# Mutating a minibinder against a glutaredoxin domain

The starting design is a helical, 91-residue minibinder that rests its first helix across the target, a glutaredoxin domain-containing protein from Geminigeraceae.

Target sequence: MLPTIRMALKSDLGFVPSGFGLAKFDFSSRVPSMALRSSKKSGLLACQASAEDLAQKMIKSNKVMVFSKSYCPFCNKAKSTLDGLGVKYEAMELDKRADGSDIQDYMLSLTGARSVPRVFVGGKFVGGGDDVVAKAKSGELQAMLKQAGAM

Starting binder: SPLSPEDLYLVYQAVDMLESLLDEKGISKDDDFYDEAFDEFAENPESVKDQDGFTKLLSDLLKENDIDIDEDVIKENVKSFVDWWKKNNGQ

All structures and binding changes here are computed predictions, not measurements. Residues belong to the binder unless identified as the target's.

On helix 1, Asp16 and Glu19 pair with the target's lysines and arginines, while Glu24 hydrogen-bonds to the backbone of target Gly129 and Asp130. Helix 5 covers target Tyr71 and Pro73, and helix 2 meets target Arg6 and Leu9. This design is the current lead until a mutant improves on it.

## D16E + F81P

What does D16E + F81P do to affinity? It sharply reduces predicted affinity.

In the lead, Asp16 forms salt bridges with target Lys10, Lys69 and Arg114, and Phe81 rests against target Tyr71. The mutant cannot be placed reliably. Glutamate's extra length may misalign the charge, or proline may disrupt helix 5.

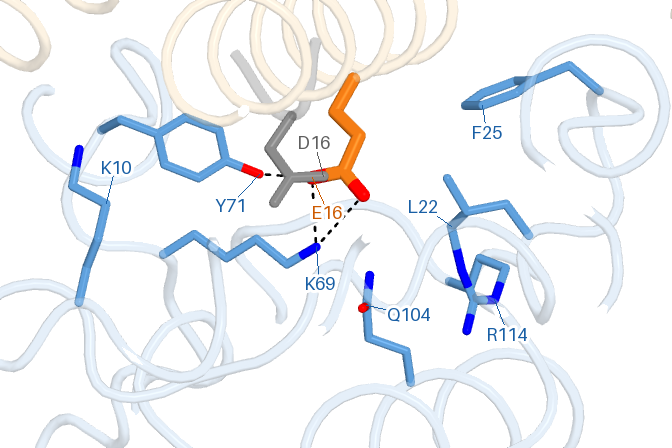
D16E is shown with the old side chain gray, the new one orange, and target residues including Lys10, Lys69 and Arg114 blue. These views use one predicted model apiece and draw its polar contacts as dashes; the discussion ignores those that don't recur across predictions.

## Y12L + D32L + D35G + N77A

Should this mutant be considered a downgrade from the current lead? Yes, a large predicted downgrade.

Tyr12 originally touches target Leu9 and Lys10, and Asn77 touches target Pro73, while the two helix 2 aspartates make little contact. No dependable binding position emerges. Lost packing or a glycine-loosened helix could be responsible.

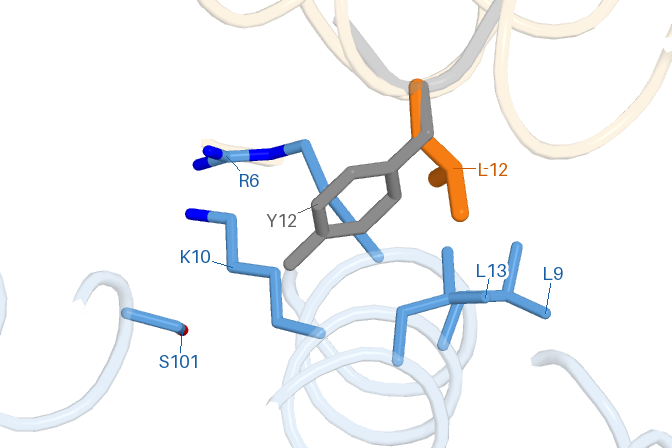
Y12L is overlaid on the earlier pose beside target Leu9, Lys10 and Leu13.

## E19R + F81Y

Is this mutant likely to gain or lose affinity? It is predicted to lose a great deal.

The binder finds no convincing fit. Glu19 normally pairs with target Arg6 and Arg114, so arginine there probably brings repulsion. The added hydroxyl at position 81, beside target Tyr71, may also contribute.

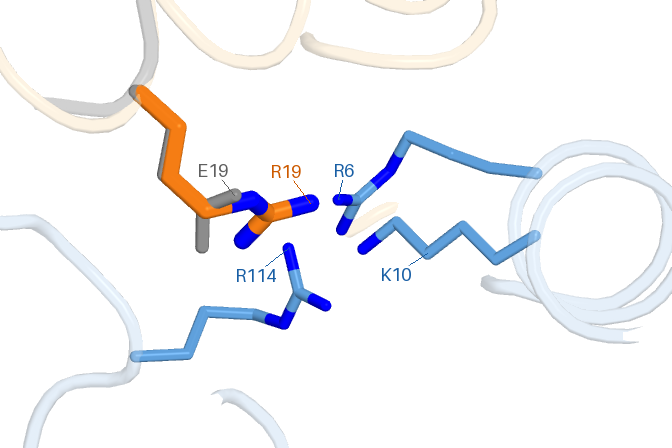
E19R is overlaid on the earlier pose near target Arg6, Lys10 and Arg114.

## Y12A + E19Q + F81E

Is Y12A + E19Q + F81E an upgrade? No, it is modelled as a severe downgrade.

Alanine removes the ring lying against target Leu9, glutamine removes the charge facing target Arg6 and Arg114, and glutamate puts a charge where a hydrophobic ring met target Tyr71. Placement becomes uncertain, and no single mutation can be blamed.

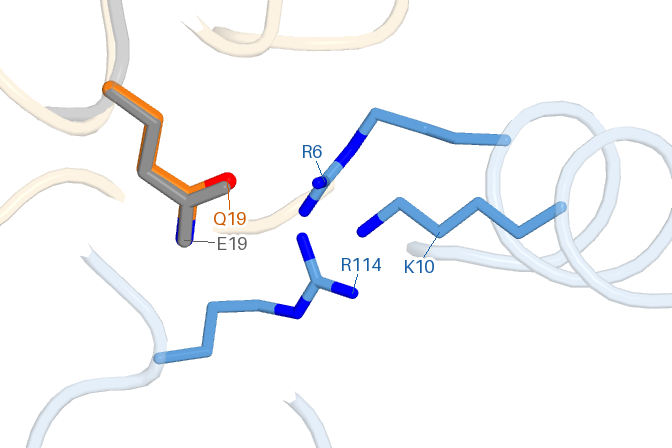
E19Q is superimposed on the earlier pose with target Arg6, Lys10 and Arg114.

## E24K + E76D

How does E24K + E76D affect affinity? Computed affinity falls steeply.

In the lead, Glu24 nestles against target Phe74 and Gly128, and Glu76 touches target Pro73. The mutant has no trustworthy pose. Lysine cannot accept backbone hydrogen bonds as glutamate can, which may outweigh any attraction to target Asp130. Shortening residue 76 could also cost packing.

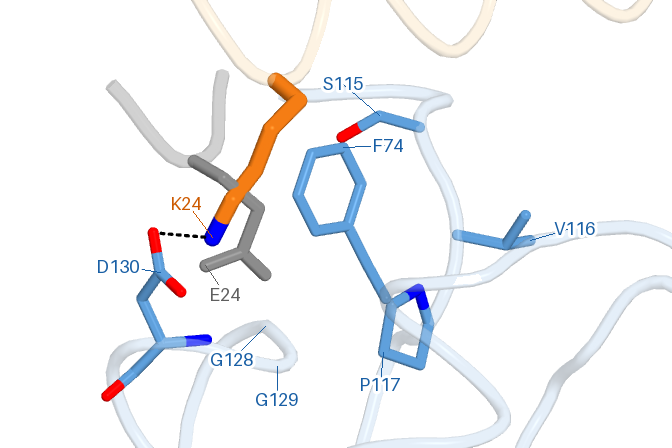
E24K appears beside target Phe74, Gly128, Gly129 and Asp130.

## D16Q + D23N + E24R + D35E

Does this mutant count as a downgrade? Yes, the prediction is far worse.

Helix 1 loses three acids: the salt-bridging Asp16, the backbone-binding Glu24, and Asp23, which hydrogen-bonds to target Ser115. D35E is conservative and peripheral. No reliable complex results, plausibly because the helix no longer complements the target's positive charges.

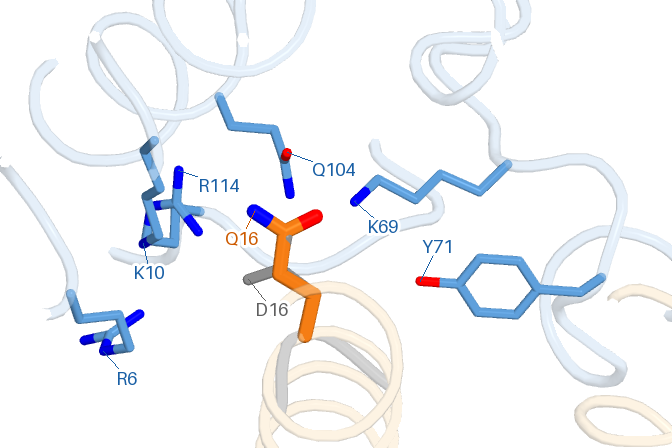
D16Q is laid over the earlier pose near target Lys10, Lys69 and Arg114.

## F81L

Should F81L gain or lose affinity? It is expected to gain, and it becomes the current lead.

Leucine keeps helix 5 against target Tyr71, so this contact needs no aromatic ring. The binder shifts, Asp23 gains a salt bridge to target Arg118, and Glu24 settles against target Gly129, although Trp84 loses its hydrogen bond to target Ser70. The smaller hydrophobic side chain may allow better seating.

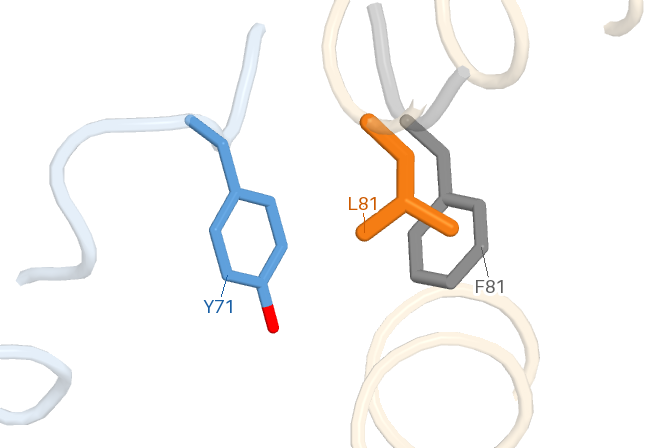
F81L is shown next to target Tyr71.

## S28K + D35M + E40R

Is this mutant an upgrade? Yes, a predicted upgrade, and all three mutations join Leu81 in the lead.

Met35 on helix 2 reaches target Ile5, where aspartate had no lasting contact. As the binder shifts, Val15 and Tyr34 pick up target Leu2. Hydrophobic packing is a plausible cause, but Lys28 and Arg40, despite lacking steady contacts, change the charge and cannot be excluded.

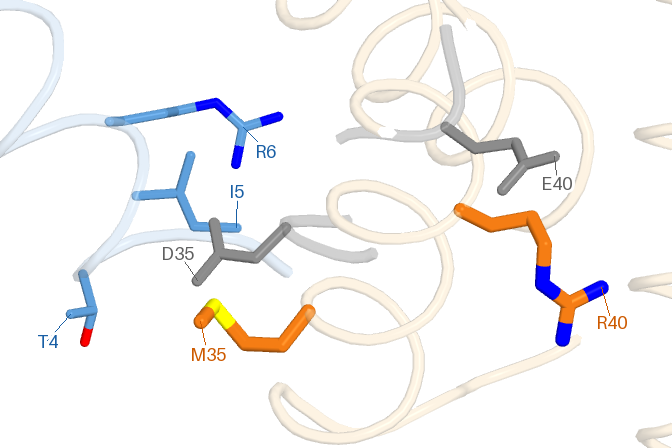
D35M and E40R appear with target Thr4, Ile5 and Arg6.

## D32A + F38H

What does D32A + F38H do to affinity? It raises predicted affinity, and both mutations are kept.

On helix 2, Phe38 lay against target Ile5, whereas His38 meets target Leu9. Position 32 stays off the interface. Elsewhere, contacts form with target Pro17 and Leu13 while those with target Leu2 disappear. These exchanges do not clearly explain the gain.

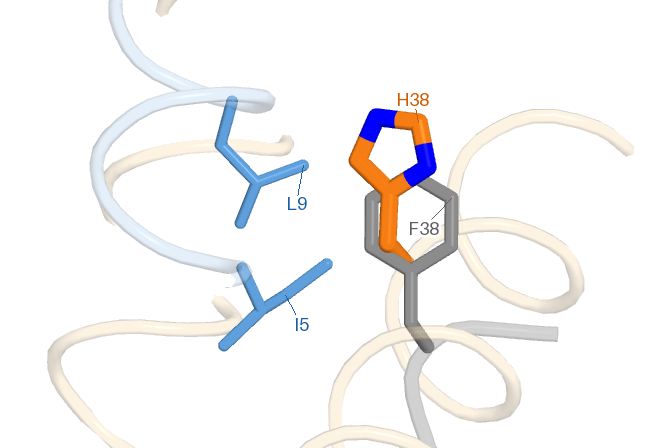
F38H is shown with target Ile5 and Leu9.

## L81F + W85L + N88F

Is this mutant a step down from the current lead? Yes, it is a computed downgrade.

All three mutations sit on helix 5. Phe88 keeps asparagine's contact with target Phe20 and adds target Pro17, but residues 84 and 85 both lose target Phe20. Phe81 still meets target Tyr71, yet reverses an earlier gain. That reversal and the loss of Trp85 are both plausible causes.

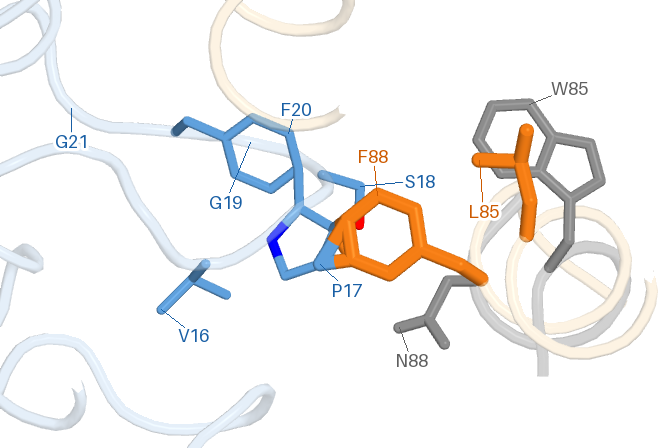
N88F and W85L appear near target Pro17 and Phe20.

## Y12N + S59T + V73L + N88E

Is affinity likely to rise or fall in this mutant? It is predicted to rise, and all four mutations enter the lead.

Asn12 gives up tyrosine's packing with target Leu9 and Leu13 and its hydrogen bonds to target Ser101 and Arg114. Residue 88 now only grazes target Phe20, and Thr59 has no steady partner. However, the longer Leu73 reaches target Phe74, and in the shifted pose Glu19 pairs with target Arg30, Tyr9 meets target Lys24, and His38 meets target Val31. Together, these gains may outweigh the losses.

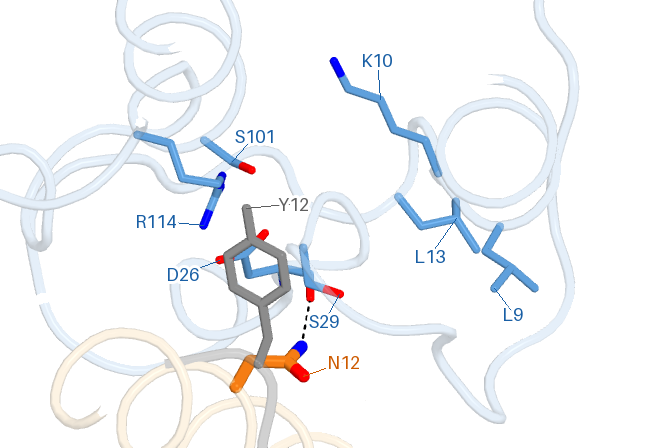
Y12N is shown with target Leu9, Leu13, Ser29, Ser101 and Arg114.

## L8E + Y9V + H38F + S80G

Is this combination an upgrade? No, it is modelled as more of a sidegrade, so the lead stays.

Val9 drops tyrosine's contacts with target Lys24 and Asp95, Gly80 drops serine's with target Pro73, and Glu8 loses a marginal touch on target Phe27. Residue 38 moves from target Val31 to target Phe27, where aromatic packing might compensate.

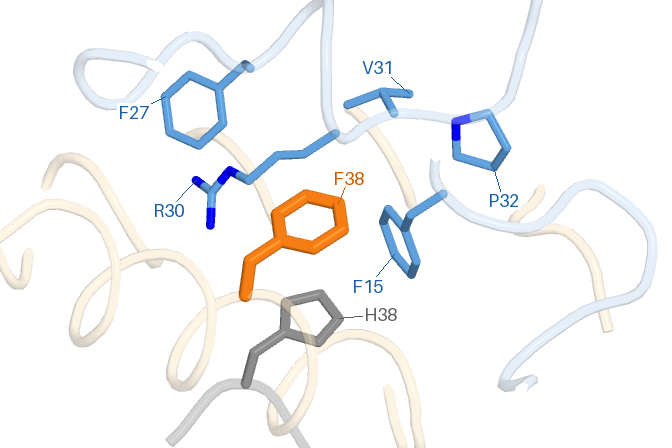
H38F appears beside target Phe27 and Val31.

## Y9L + D30N + D31V

What happens to affinity with Y9L + D30N + D31V? Predicted affinity drops.

Val31 cannot keep aspartate's salt bridges to target Arg6 and Arg30, Leu9 loses touch with the target, and loop residue 30 remains unengaged. Glu19 also parts from target Arg30. Weaker charge pairing is a likely cause, even though Asp23 gains target Arg118.

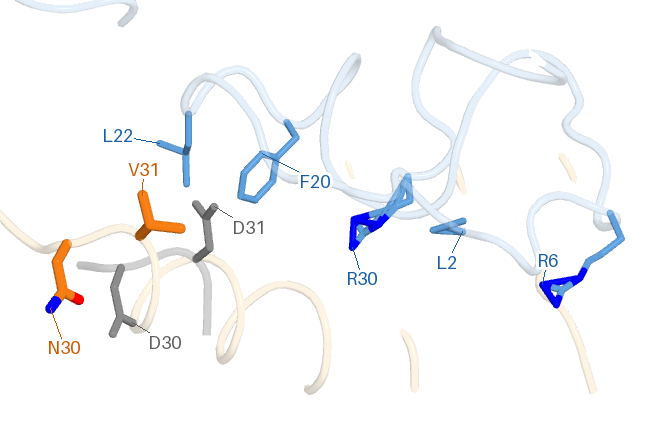
D31V and D30N are shown with target Arg6 and Arg30.

## Y9E + Q13D

Should Y9E + Q13D be considered a downgrade? Yes, it is expected to bind less well.

Asp13 retains packing and a backbone hydrogen bond with target Tyr71, but loses glutamine's side-chain bonds to target Lys69 and Tyr71, perhaps through shorter reach. Glu9 makes no lasting contact, and Glu19 loses its bridge to target Arg30. Extra negative charge is evidently not enough.

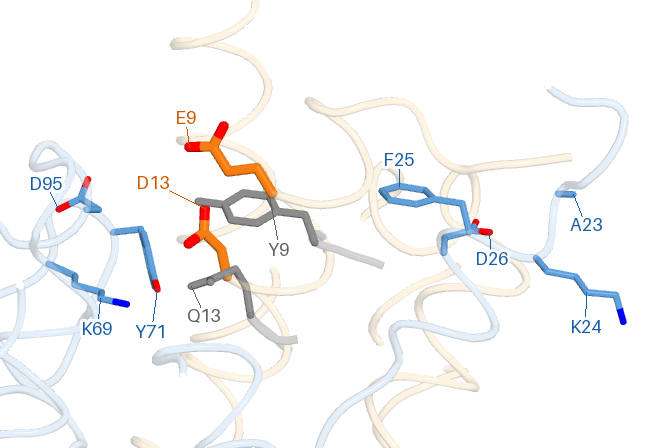
Q13D and Y9E appear with target Lys24, Lys69, Tyr71 and Asp95.

## Q13I + E19Y

Would this mutant gain or lose affinity? A large loss is predicted.

Ile13 and Tyr19 still lie against target Tyr71 and Arg114, respectively, but the binder adopts a different pose. Gln13's hydrogen bonds vanish, along with Glu19's salt bridges to target Arg30 and Arg114. Packing appears a poor substitute for these polar interactions.

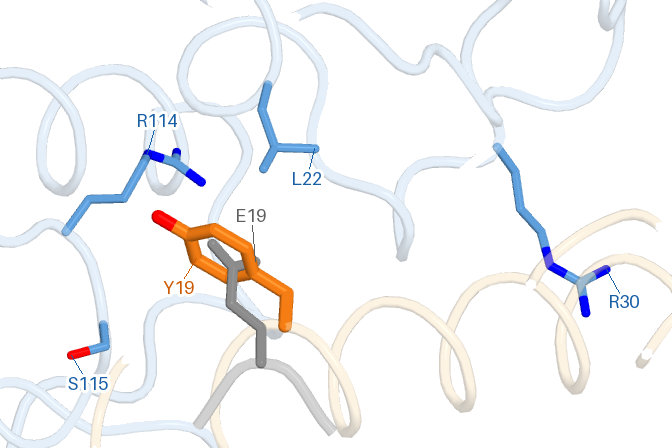
E19Y is shown near target Arg30, Arg114 and Ser115.

## Y9L + D23N + A42S + N77S

Is this mutant an upgrade? No, it is a predicted downgrade.

Asn23 preserves the hydrogen bond to target Ser115, and position 42 stays clear of the target. Leu9 loses tyrosine's contacts, Ser77 only brushes target Pro73, and the shifted binder loses Glu19's bridge to target Arg30. Since a mutant containing Y9V held level, losing Tyr9 may not be the whole explanation.

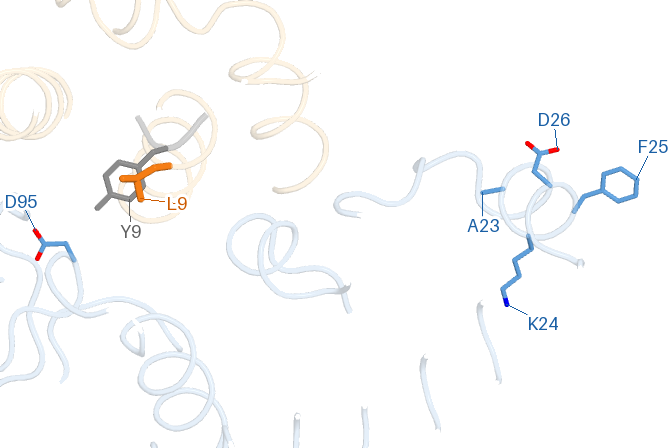
Y9L appears beside target Lys24, Phe25 and Asp95.

## The resulting design

The best design carries Y12N + S28K + D32A + D35M + F38H + E40R + S59T + V73L + F81L + N88E. Its interface is confidently modelled, and its predicted binding is far better than the start's.

Final binder: SPLSPEDLYLVNQAVDMLESLLDEKGIKKDDAFYMEAHDRFAENPESVKDQDGFTKLLTDLLKENDIDIDEDLIKENVKSLVDWWKKENGQ

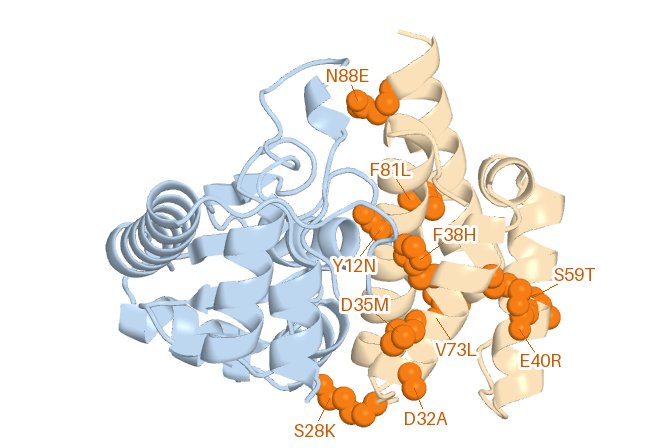
The final complex shows the target in pale blue, the binder in pale orange and the mutated side chains as orange spheres.

## What this target wants

The predictions favor precisely placed polar groups on helix 1: Gln13 bonding to target Lys69 and Tyr71, acids at 16 and 19 facing target Lys69, Arg114 and Arg30, and Glu24 against the backbone of target Gly129 and Asp130. On helix 2, Asp31 adds salt bridges to target Arg6 and Arg30.

Around these, they favor hydrophobic packing: Leu21 and Leu73 on target Phe74, Met35 on target Val31 and Pro32, and Leu81 and Trp84 on target Tyr71. Only the preference for leucine over phenylalanine at 81 is isolated; the rest is inferred from contacts and combined mutations.

They argue against neutralizing or reversing the interface acids, removing Gln13's hydrogen bonds, shrinking Asn77 or Trp85, and placing proline or a charge at position 81.